# Antibody Fv design against glutaredoxin

The target was a eukaryotic glutaredoxin: MALAKAKEIVASNPIVVFNKSYCPYCVAVKELLRKLGATYKVIELNTESDGSEIQASLKEWTGQHIVPNVFIGGKHIGGCDDN

The starting Fv, with each chain numbered sequentially: VH: EVKLVESGGGLVKLGGSLKLSCAASGFTFDDYVMSWVRQTPEKRLELVAAISLDSSYTYYPDTVKGLFTISRDNAKNTLYLQMSRLKSEDTALYYCTRDLHALFALGLFDYWGQGTSVTVSS VL: DIVLTQSTSSLSASLGDRVTITCRASQDEEIDLSWYQQRPDGTVKLLIYYDSTLASGVPSRFSGSGSGTDYSLTITNLEQEDIATYFCQQISDGYPLTFGGGTKLEIK

The predicted pose of the binder on its target:
């Protein structure tokens, strides 16, 4: 199940960015994280064989469909779990 | 209290130029993607420009690409929109907007100014 | 482009009523949908994002629902301050961001 895979990636890495390589706004997120000196994991959904299933699972899990979809310390950034 | 205050609108002739400004306060301006959204006389809303934190990325729809230039001065907490070769369809109320999430764009405009009116006449 | 159609341009209701405003996307693309309130004085507020997430400071009598091509904003227990025009907006990975045409709500 793509949801379990997404959760495992998020749990295993301090910062995760779910991305698409052709998205111009996604470049800005990578540059910001590099500027902050952060070690991060990028998942390029458009190159993953199950990328569409992962993205649908992220919508179900976080409420956010669009990329970039960012997790810091296992917490989704930019949604209802920002509390 | 987040505040966005637009200025620089007015009456301008076809083919003319105009520069809009937006003064921001009540938040760390440098941490937010900023945008311009316009509302036509028919009340339709349209995103016309967005700019990243350090100005390294800008976005324009095809309708204004090459005609409008978004910029920001982070030292002055000010957003700008330079408009050139203005057409009648550019007549609108121009809003300064902030993206909801700090640091990167999600296209969620949580604060809007009062708008500044631009009228393009022959 | 993804066109958002708000089929009802104007709507009248009574104080205390429940109203539902609809928004239909022209394509079954994977989008995130937002709702905005524009008051008669021109003040604009974000109400709902990610289809159903309530923005900070928005009363719980506002709610959003929907998926695919069909989305709704529901307002319960209508109050005088709810006189406004309501716009939906979509975000997608591959298409320009667009807004619906708006639904004007009046309280009779």
């Amino acid at each position: 199940m793509a949801l379990a895979k997404a959760k495992e990636i998020v749990a295993s890495n301090p910062i995760v960015v779910f991305n698409k390589s052709y998205c111009p706004y996604c470049v800005a997120v990578k540059e910001l994280l590099r500027k902050l000196g952060a070690t991060y994991k990028v998942i390029e959904l458009n190159t993953e064989s199950d990328g569409s299933e992962i993205q649908a699972s992220l919508k179900e899990w976080t409420g956010q469909h669009i990329v970039p979809n960012v997790f810091i310390g296992g917490k989704h950034i930019g949604g209802c779990d920002d509390n | 209290e987040v505040k966005l205050v637009e200025s620089g609108g007015g009456l301008v002739k076809l083919g003319g130029s105009l520069k809009l400004s937006c003064a921001a306060s009540g938040f760390t301006f440098d941490d937010y993607v900023m945008s311009w959204v316009r509302q036509t006389p028919e009340k339709r809303l349209e995103l016309v420009a967005a700019i990243s934190l350090d100005s390294s990325y800008t976005y324009y729809p095809d309708t204004v690409k090459g005609l409008f230039t978004i910029s920001r001065d982070n030292a002055k907490n000010t957003l700008y929109l330079q408009m050139s070769r203005l057409k009648s369809e550019d007549t609108a109320l121009y809003y300064c907007t902030r993206d909801l999430h700090a640091l990167f764009a999600l296209g969620l405009f949580d604060y809007w100014g009062q708008g500044t009116s631009v009228t393009v006449s022959s | 482009d993804i066109v958002l159609t708000q089929s009802t341009s104007s709507l009248s209701a009574s104080l205390g009523d429940r109203v539902t405003i609809t928004c239909r996307a022209s394509q079954d693309e994977e989008i995130d949908l937002s709702w905005y309130q524009q008051r008669p004085d021109g003040t604009v507020k974000l109400l709902i994002y990610y289809d159903s997430t309530l923005a900070s400071g928005v009363p719980s009598r506002f709610s959003g629902s929907g998926s695919g091509t069909d989305y709704s904003l529901t307002i319960t227990n209508l109050e005088q301050e709810d006189i406004a025009t309501y716009f939906c907006q979509q975000i997608s990975d591959g298409y320009p961001l667009t807004f619906g045409g708006g639904t004007k709500l009046e309280i009779k």

All structures and binding effects described here were computed, and none has been tested by experiment.

## 1. Heavy-chain Y57G and L103E

In the heavy chain, Y57G removed a ring lying against target Val27 and Ala28, while L103E replaced a leucine touching target Leu32. The variant scored far below the parent sequence and could not be placed reliably on the target. Stripping nonpolar surface and adding charge probably suited this hydrophobic helical patch poorly.

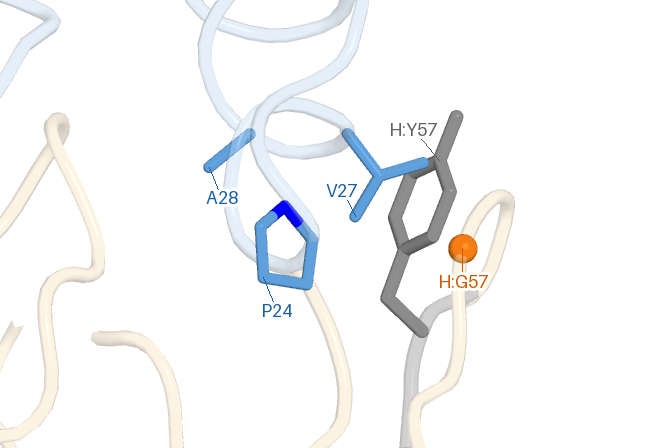
Heavy-chain Y57G near target Pro24, Val27 and Ala28, with the old side chain gray, the new orange and the target blue. Here and below, any dashes link polar atoms that lie close in one sampled model; the text follows the consensus of the predictions, so the two can differ.

## 2. Light-chain D32S and Y50F

D32S replaced light-chain Asp32, which formed a salt bridge with target Lys59 and hydrogen bonds to the His65 and Ile66 backbone. Y50F altered light-chain Tyr50, which hydrogen-bonded to target Gln64 and the Gly78 backbone. Predicted affinity decreased sharply, and the binding geometry became uncertain. Losing the carboxylate, the hydroxyl or both may have undone this polar network.

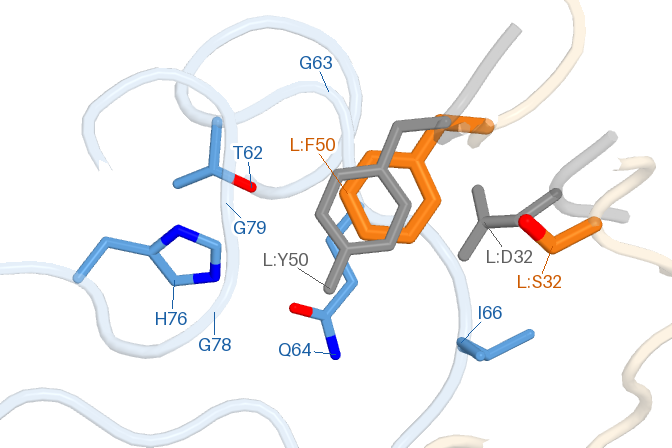
Light-chain D32S and Y50F near target Gln64, Ile66 and Gly78.

## 3. Light-chain Y50T and T53W

Y50T removed the light-chain ring contacting target Gly63, Gln64 and Gly78; T53W enlarged a neighbor with no stable target contact. The result was a predicted loss. Thr50 touched only Gln64, while Trp53 reached target Gly63, His76, Gly78 and Gly79. The binder shifted, gaining a salt bridge to target Lys35 but drawing heavy-chain Phe104 away from target Val29 and Val70. The new contacts apparently failed to compensate.

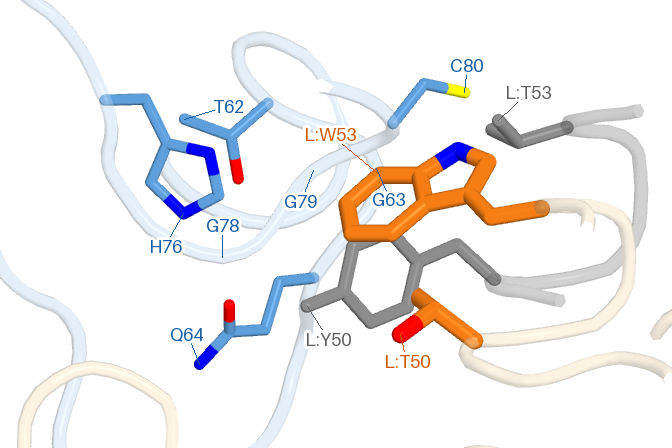
Light-chain Y50T and T53W near target Gly63, Gln64, His76 and Gly78.

## 4. Light-chain D32Y and Y50I

D32Y and Y50I replaced the light-chain partners of target Lys59 and Gln64, respectively. Computed binding went down steeply, leaving no dependable model of the complex. Tyrosine lacks aspartate's charge and isoleucine has no hydrogen-bonding side chain, so either could have been responsible.

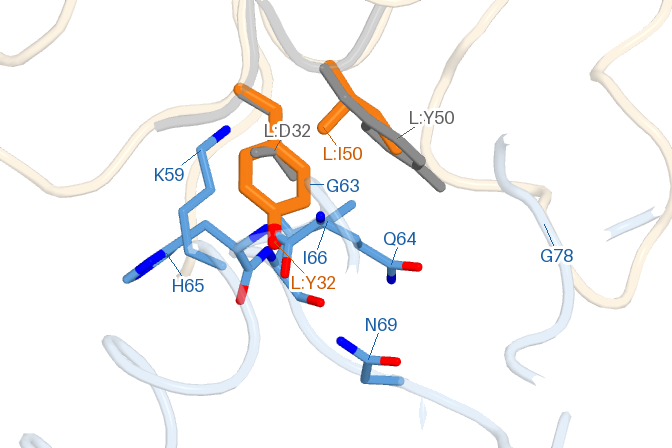
Light-chain D32Y and Y50I, overlaid on the parent pose, near target Lys59, Gln64 and Ile66.

## 5. Heavy-chain Y57D and light-chain D32E

Heavy-chain Y57D put a charge in place of the ring beside target Val27 and Ala28. Light-chain D32E lengthened the acid facing target Lys59. The pair was predicted to be very harmful, and its placement was unresolved. Asp32 may need its exact length as well as its charge, although losing Tyr57 could also explain the result.

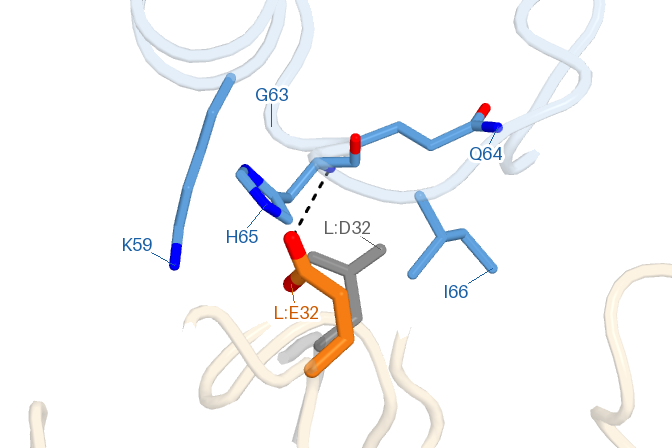
Light-chain D32E near target Lys59, His65 and Ile66.

## 6. Heavy-chain Y59M and F104V

Heavy-chain Y59M replaced a residue that only grazed target Tyr25, and F104V shrank one nestled against target Val29, Val70 and Ile77. Predicted affinity was essentially unchanged, and the parent sequence was retained. Met59 rested on Tyr25; Val104 lost Val29 but kept Val70 and Ile77 and added target Gly78. A smaller hydrophobe may suffice there, unless the methionine masked a cost.

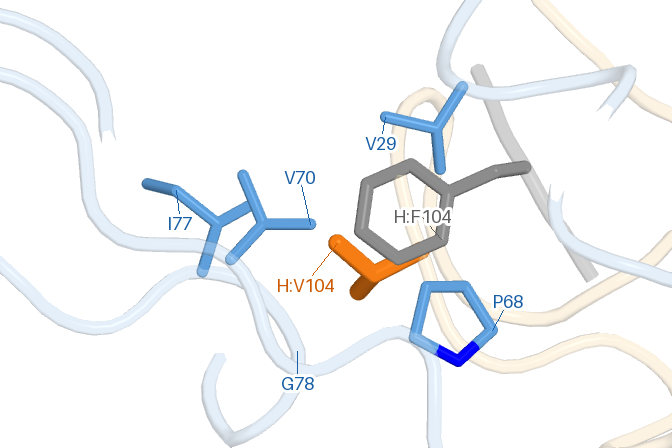
Heavy-chain F104V near target Val29, Val70, Ile77 and Gly78.

## 7. Heavy-chain L103F and light-chain E30D

Heavy-chain L103F enlarged the residue touching target Leu32, and light-chain E30D shortened one hydrogen-bonded to target His65. This variant scored below the parent sequence. Both new residues kept their partners, with Asp30 now bonding to His65 through its own backbone. These similar contacts did not readily explain the loss.

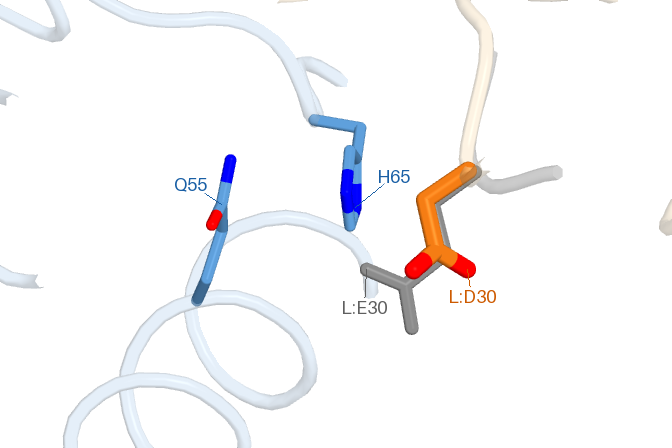
Light-chain E30D near target Gln55 and His65.

## 8. Light-chain Y49F and Y50L

Y49F altered a light-chain framework residue touching target Gly79, while Y50L replaced the tyrosine bonded to target Gln64 and Gly78. A large predicted loss followed, with no reliable bound arrangement. Both hydroxyls were gone, and the recurring losses involving Tyr50 made it the likelier cause.

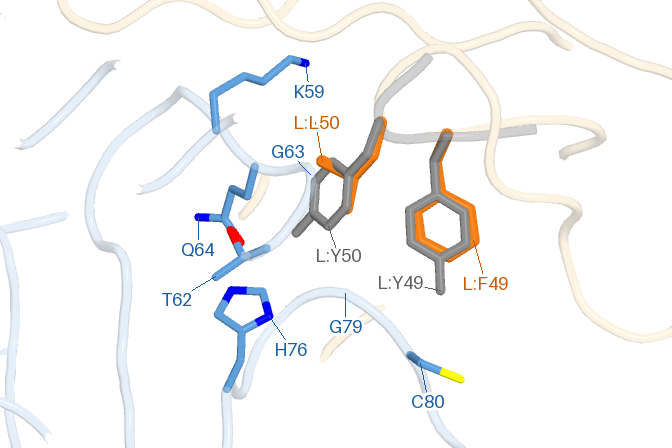
Light-chain Y49F and Y50L near target Gly63, Gln64 and Gly79.

## 9. Heavy-chain A105Q and light-chain E30P

Heavy-chain A105Q changed a residue without steady target contact, and light-chain E30P removed the glutamate bonded to target His65. Computed binding went up, making this the new parent sequence. Pro30 lay against target Gln55 and His65, while Gln105 merely brushed target Tyr25. Heavy-chain Tyr57 also traded target Val27 for Tyr25. Proline may have stiffened its loop in a useful shape, though neither change was tested alone.

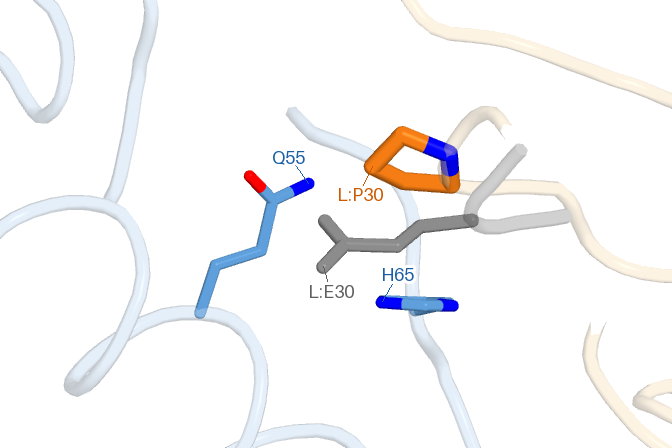
Light-chain E30P near target Gln55 and His65.

## 10. Heavy-chain L106I and D110A

L106I and D110A altered heavy-chain CDR-H3 residues that made no consistent contact with the target. Together they were predicted to be helpful, and both were carried forward. Ile106 now met target Tyr25, whereas Ala110 remained out of contact. Better nonpolar contact with the ring was a plausible reason, but an indirect effect of Ala110 remained possible.

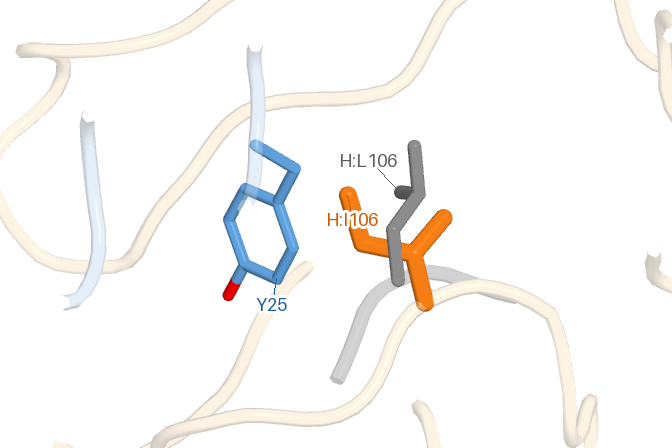
Heavy-chain L106I beside target Tyr25.

## 11. Heavy-chain Y57R and light-chain D51N

Heavy-chain Y57R replaced the ring now spanning target Pro24, Tyr25 and Ala28. Light-chain D51N neutralized a salt-bridge partner of target Lys59. Predicted affinity decreased greatly. Arg57 touched only target Val27, Asn51 offered Lys59 just a hydrogen bond, and binder hydrogen bonds to target Gly79 and His65 disappeared. Poorer shape matching and weaker charge pairing probably both mattered.

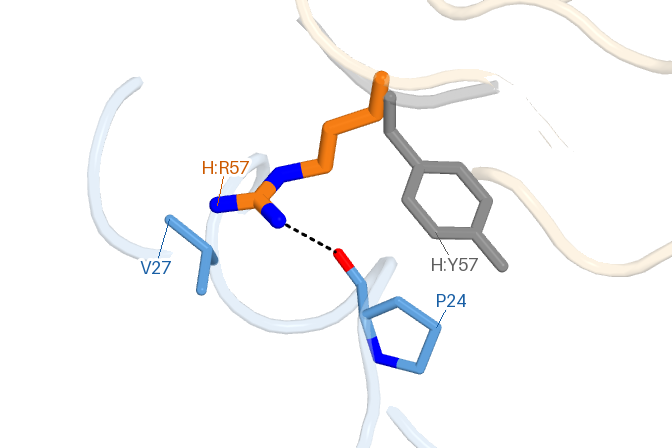
Heavy-chain Y57R near target Pro24 and Val27, with the parent binder overlaid on the new pose.

## 12. Heavy-chain S52V and light-chain Y50N

Heavy-chain S52V changed a residue at the fringe of target Tyr25, and light-chain Y50N replaced the tyrosine bridging target Gln64 and Gly78. The combination was predicted to be harmful. Val52 settled against Tyr25, but Asn50, although touching target Gly63 and Gln64, lost the tyrosine's hydrogen bonds. Polarity without tyrosine's reach seemed insufficient.

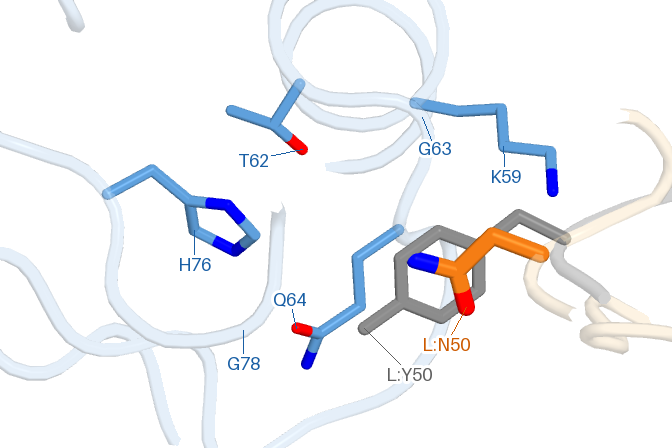
Light-chain Y50N near target Gly63, Gln64 and Gly78.

## 13. Heavy-chain H101F and light-chain Y95G

Heavy-chain H101F replaced a histidine that by now hydrogen-bonded to the backbone of target Gly78 and Gly79. Light-chain Y95G removed a ring with no lasting target contact. The variant scored above the parent sequence and succeeded it. Phe101 covered target Gly78, Gly79, Cys80 and Asp81, while Gly95 formed no stable contact. Glycines leave backbone exposed to a flat ring, and this coverage may have outweighed the lost bonds, although Y95G could have contributed.

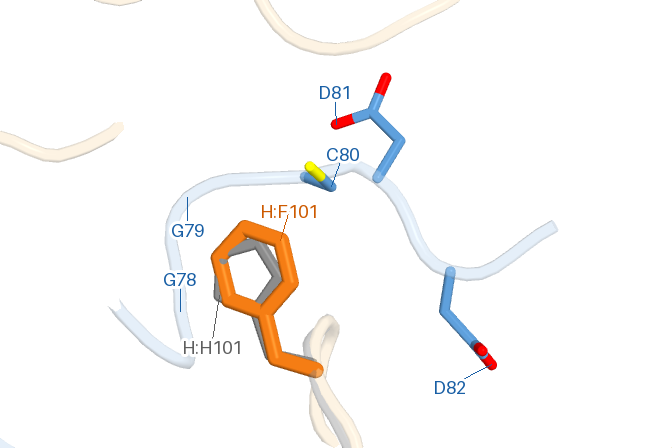
Heavy-chain H101F near target Gly78, Gly79, Cys80 and Asp81.

## 14. Heavy-chain L100N and light-chain S56Y

Heavy-chain L100N changed a residue lightly touching target Asp81 and Asp82; light-chain S56Y enlarged one whose backbone bonded to Asp81. Computed binding went down. Asn100 bonded to the target Gly79 backbone and touched Cys80, while Tyr56 contacted Asp82 instead of Asp81. However, heavy-chain Tyr57 lost its contact with target Tyr25, and heavy-chain Phe104 lost its backbone bond to it. Gains along the loop seemingly came at the helix's expense.

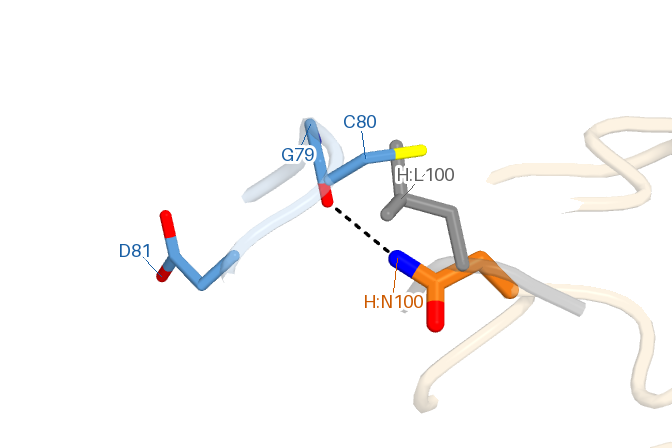
Heavy-chain L100N near target Gly79, Cys80 and Asp81, with the parent binder overlaid on the new pose.

## 15. Heavy-chain D54L and light-chain P30E

Heavy-chain D54L removed an aspartate now paired with target Lys35, and light-chain P30E restored glutamate where proline met target Gln55 and His65. The predicted loss was large. Leu54 scarcely reached target Leu32. Glu30 regained its hydrogen bond to His65, but light-chain Ile31 lost its own. Both the missing salt bridge and a looser loop may have contributed.

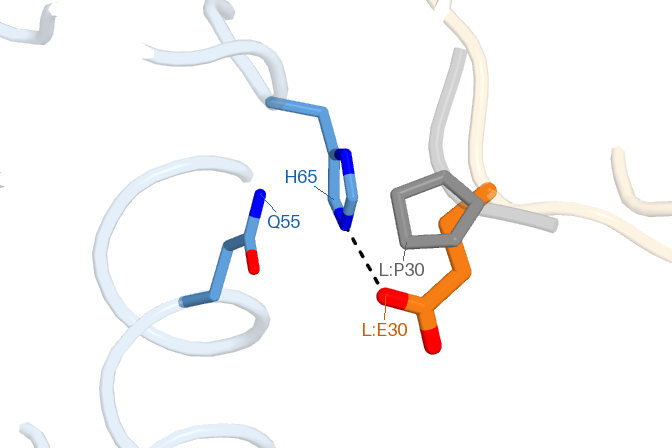
Light-chain P30E near target Gln55 and His65.

## The final design and what the predictions favor

The best design came from step 13 and scored far above the start, with a confidently modeled interface. It carried heavy-chain H101F, A105Q, L106I and D110A, and light-chain E30P and Y95G.

Final sequence: VH: EVKLVESGGGLVKLGGSLKLSCAASGFTFDDYVMSWVRQTPEKRLELVAAISLDSSYTYYPDTVKGLFTISRDNAKNTLYLQMSRLKSEDTALYYCTRDLFALFQIGLFAYWGQGTSVTVSS VL: DIVLTQSTSSLSASLGDRVTITCRASQDEPIDLSWYQQRPDGTVKLLIYYDSTLASGVPSRFSGSGSGTDYSLTITNLEQEDIATYFCQQISDGGPLTFGGGTKLEIK

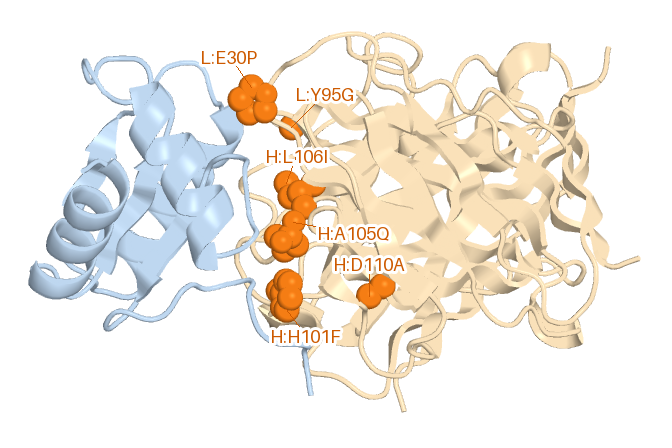
The final complex, with the target pale blue, the binder pale orange and the changed side chains as orange spheres.

Around target Lys59 and the Gly63–Ile66 loop, the predictions favored precise polar chemistry: aspartates at light-chain 32 and 51, and tyrosine at light-chain 50, reaching Gln64 and Gly78. Proline suited light-chain 30, beside target His65. Light-chain Asp93, paired with target Lys20, persisted but was never varied.

On the helical side, they favored heavy-chain Tyr57 and Ile106 against target Tyr25, a hydrophobe at heavy-chain 104 against target Val70 and Ile77, and heavy-chain Asp54 opposite target Lys35. The target's Gly78–Asp81 stretch suited a flat, nonpolar ring at heavy-chain 101.

Because changes came in pairs, these preferences remained inferences. The predictions argued against replacing light-chain Asp32 or Tyr50, even conservatively, putting glycine or a charge at heavy-chain 57, neutralizing the acids facing target lysines, and gaining peripheral contacts at the cost of established ones.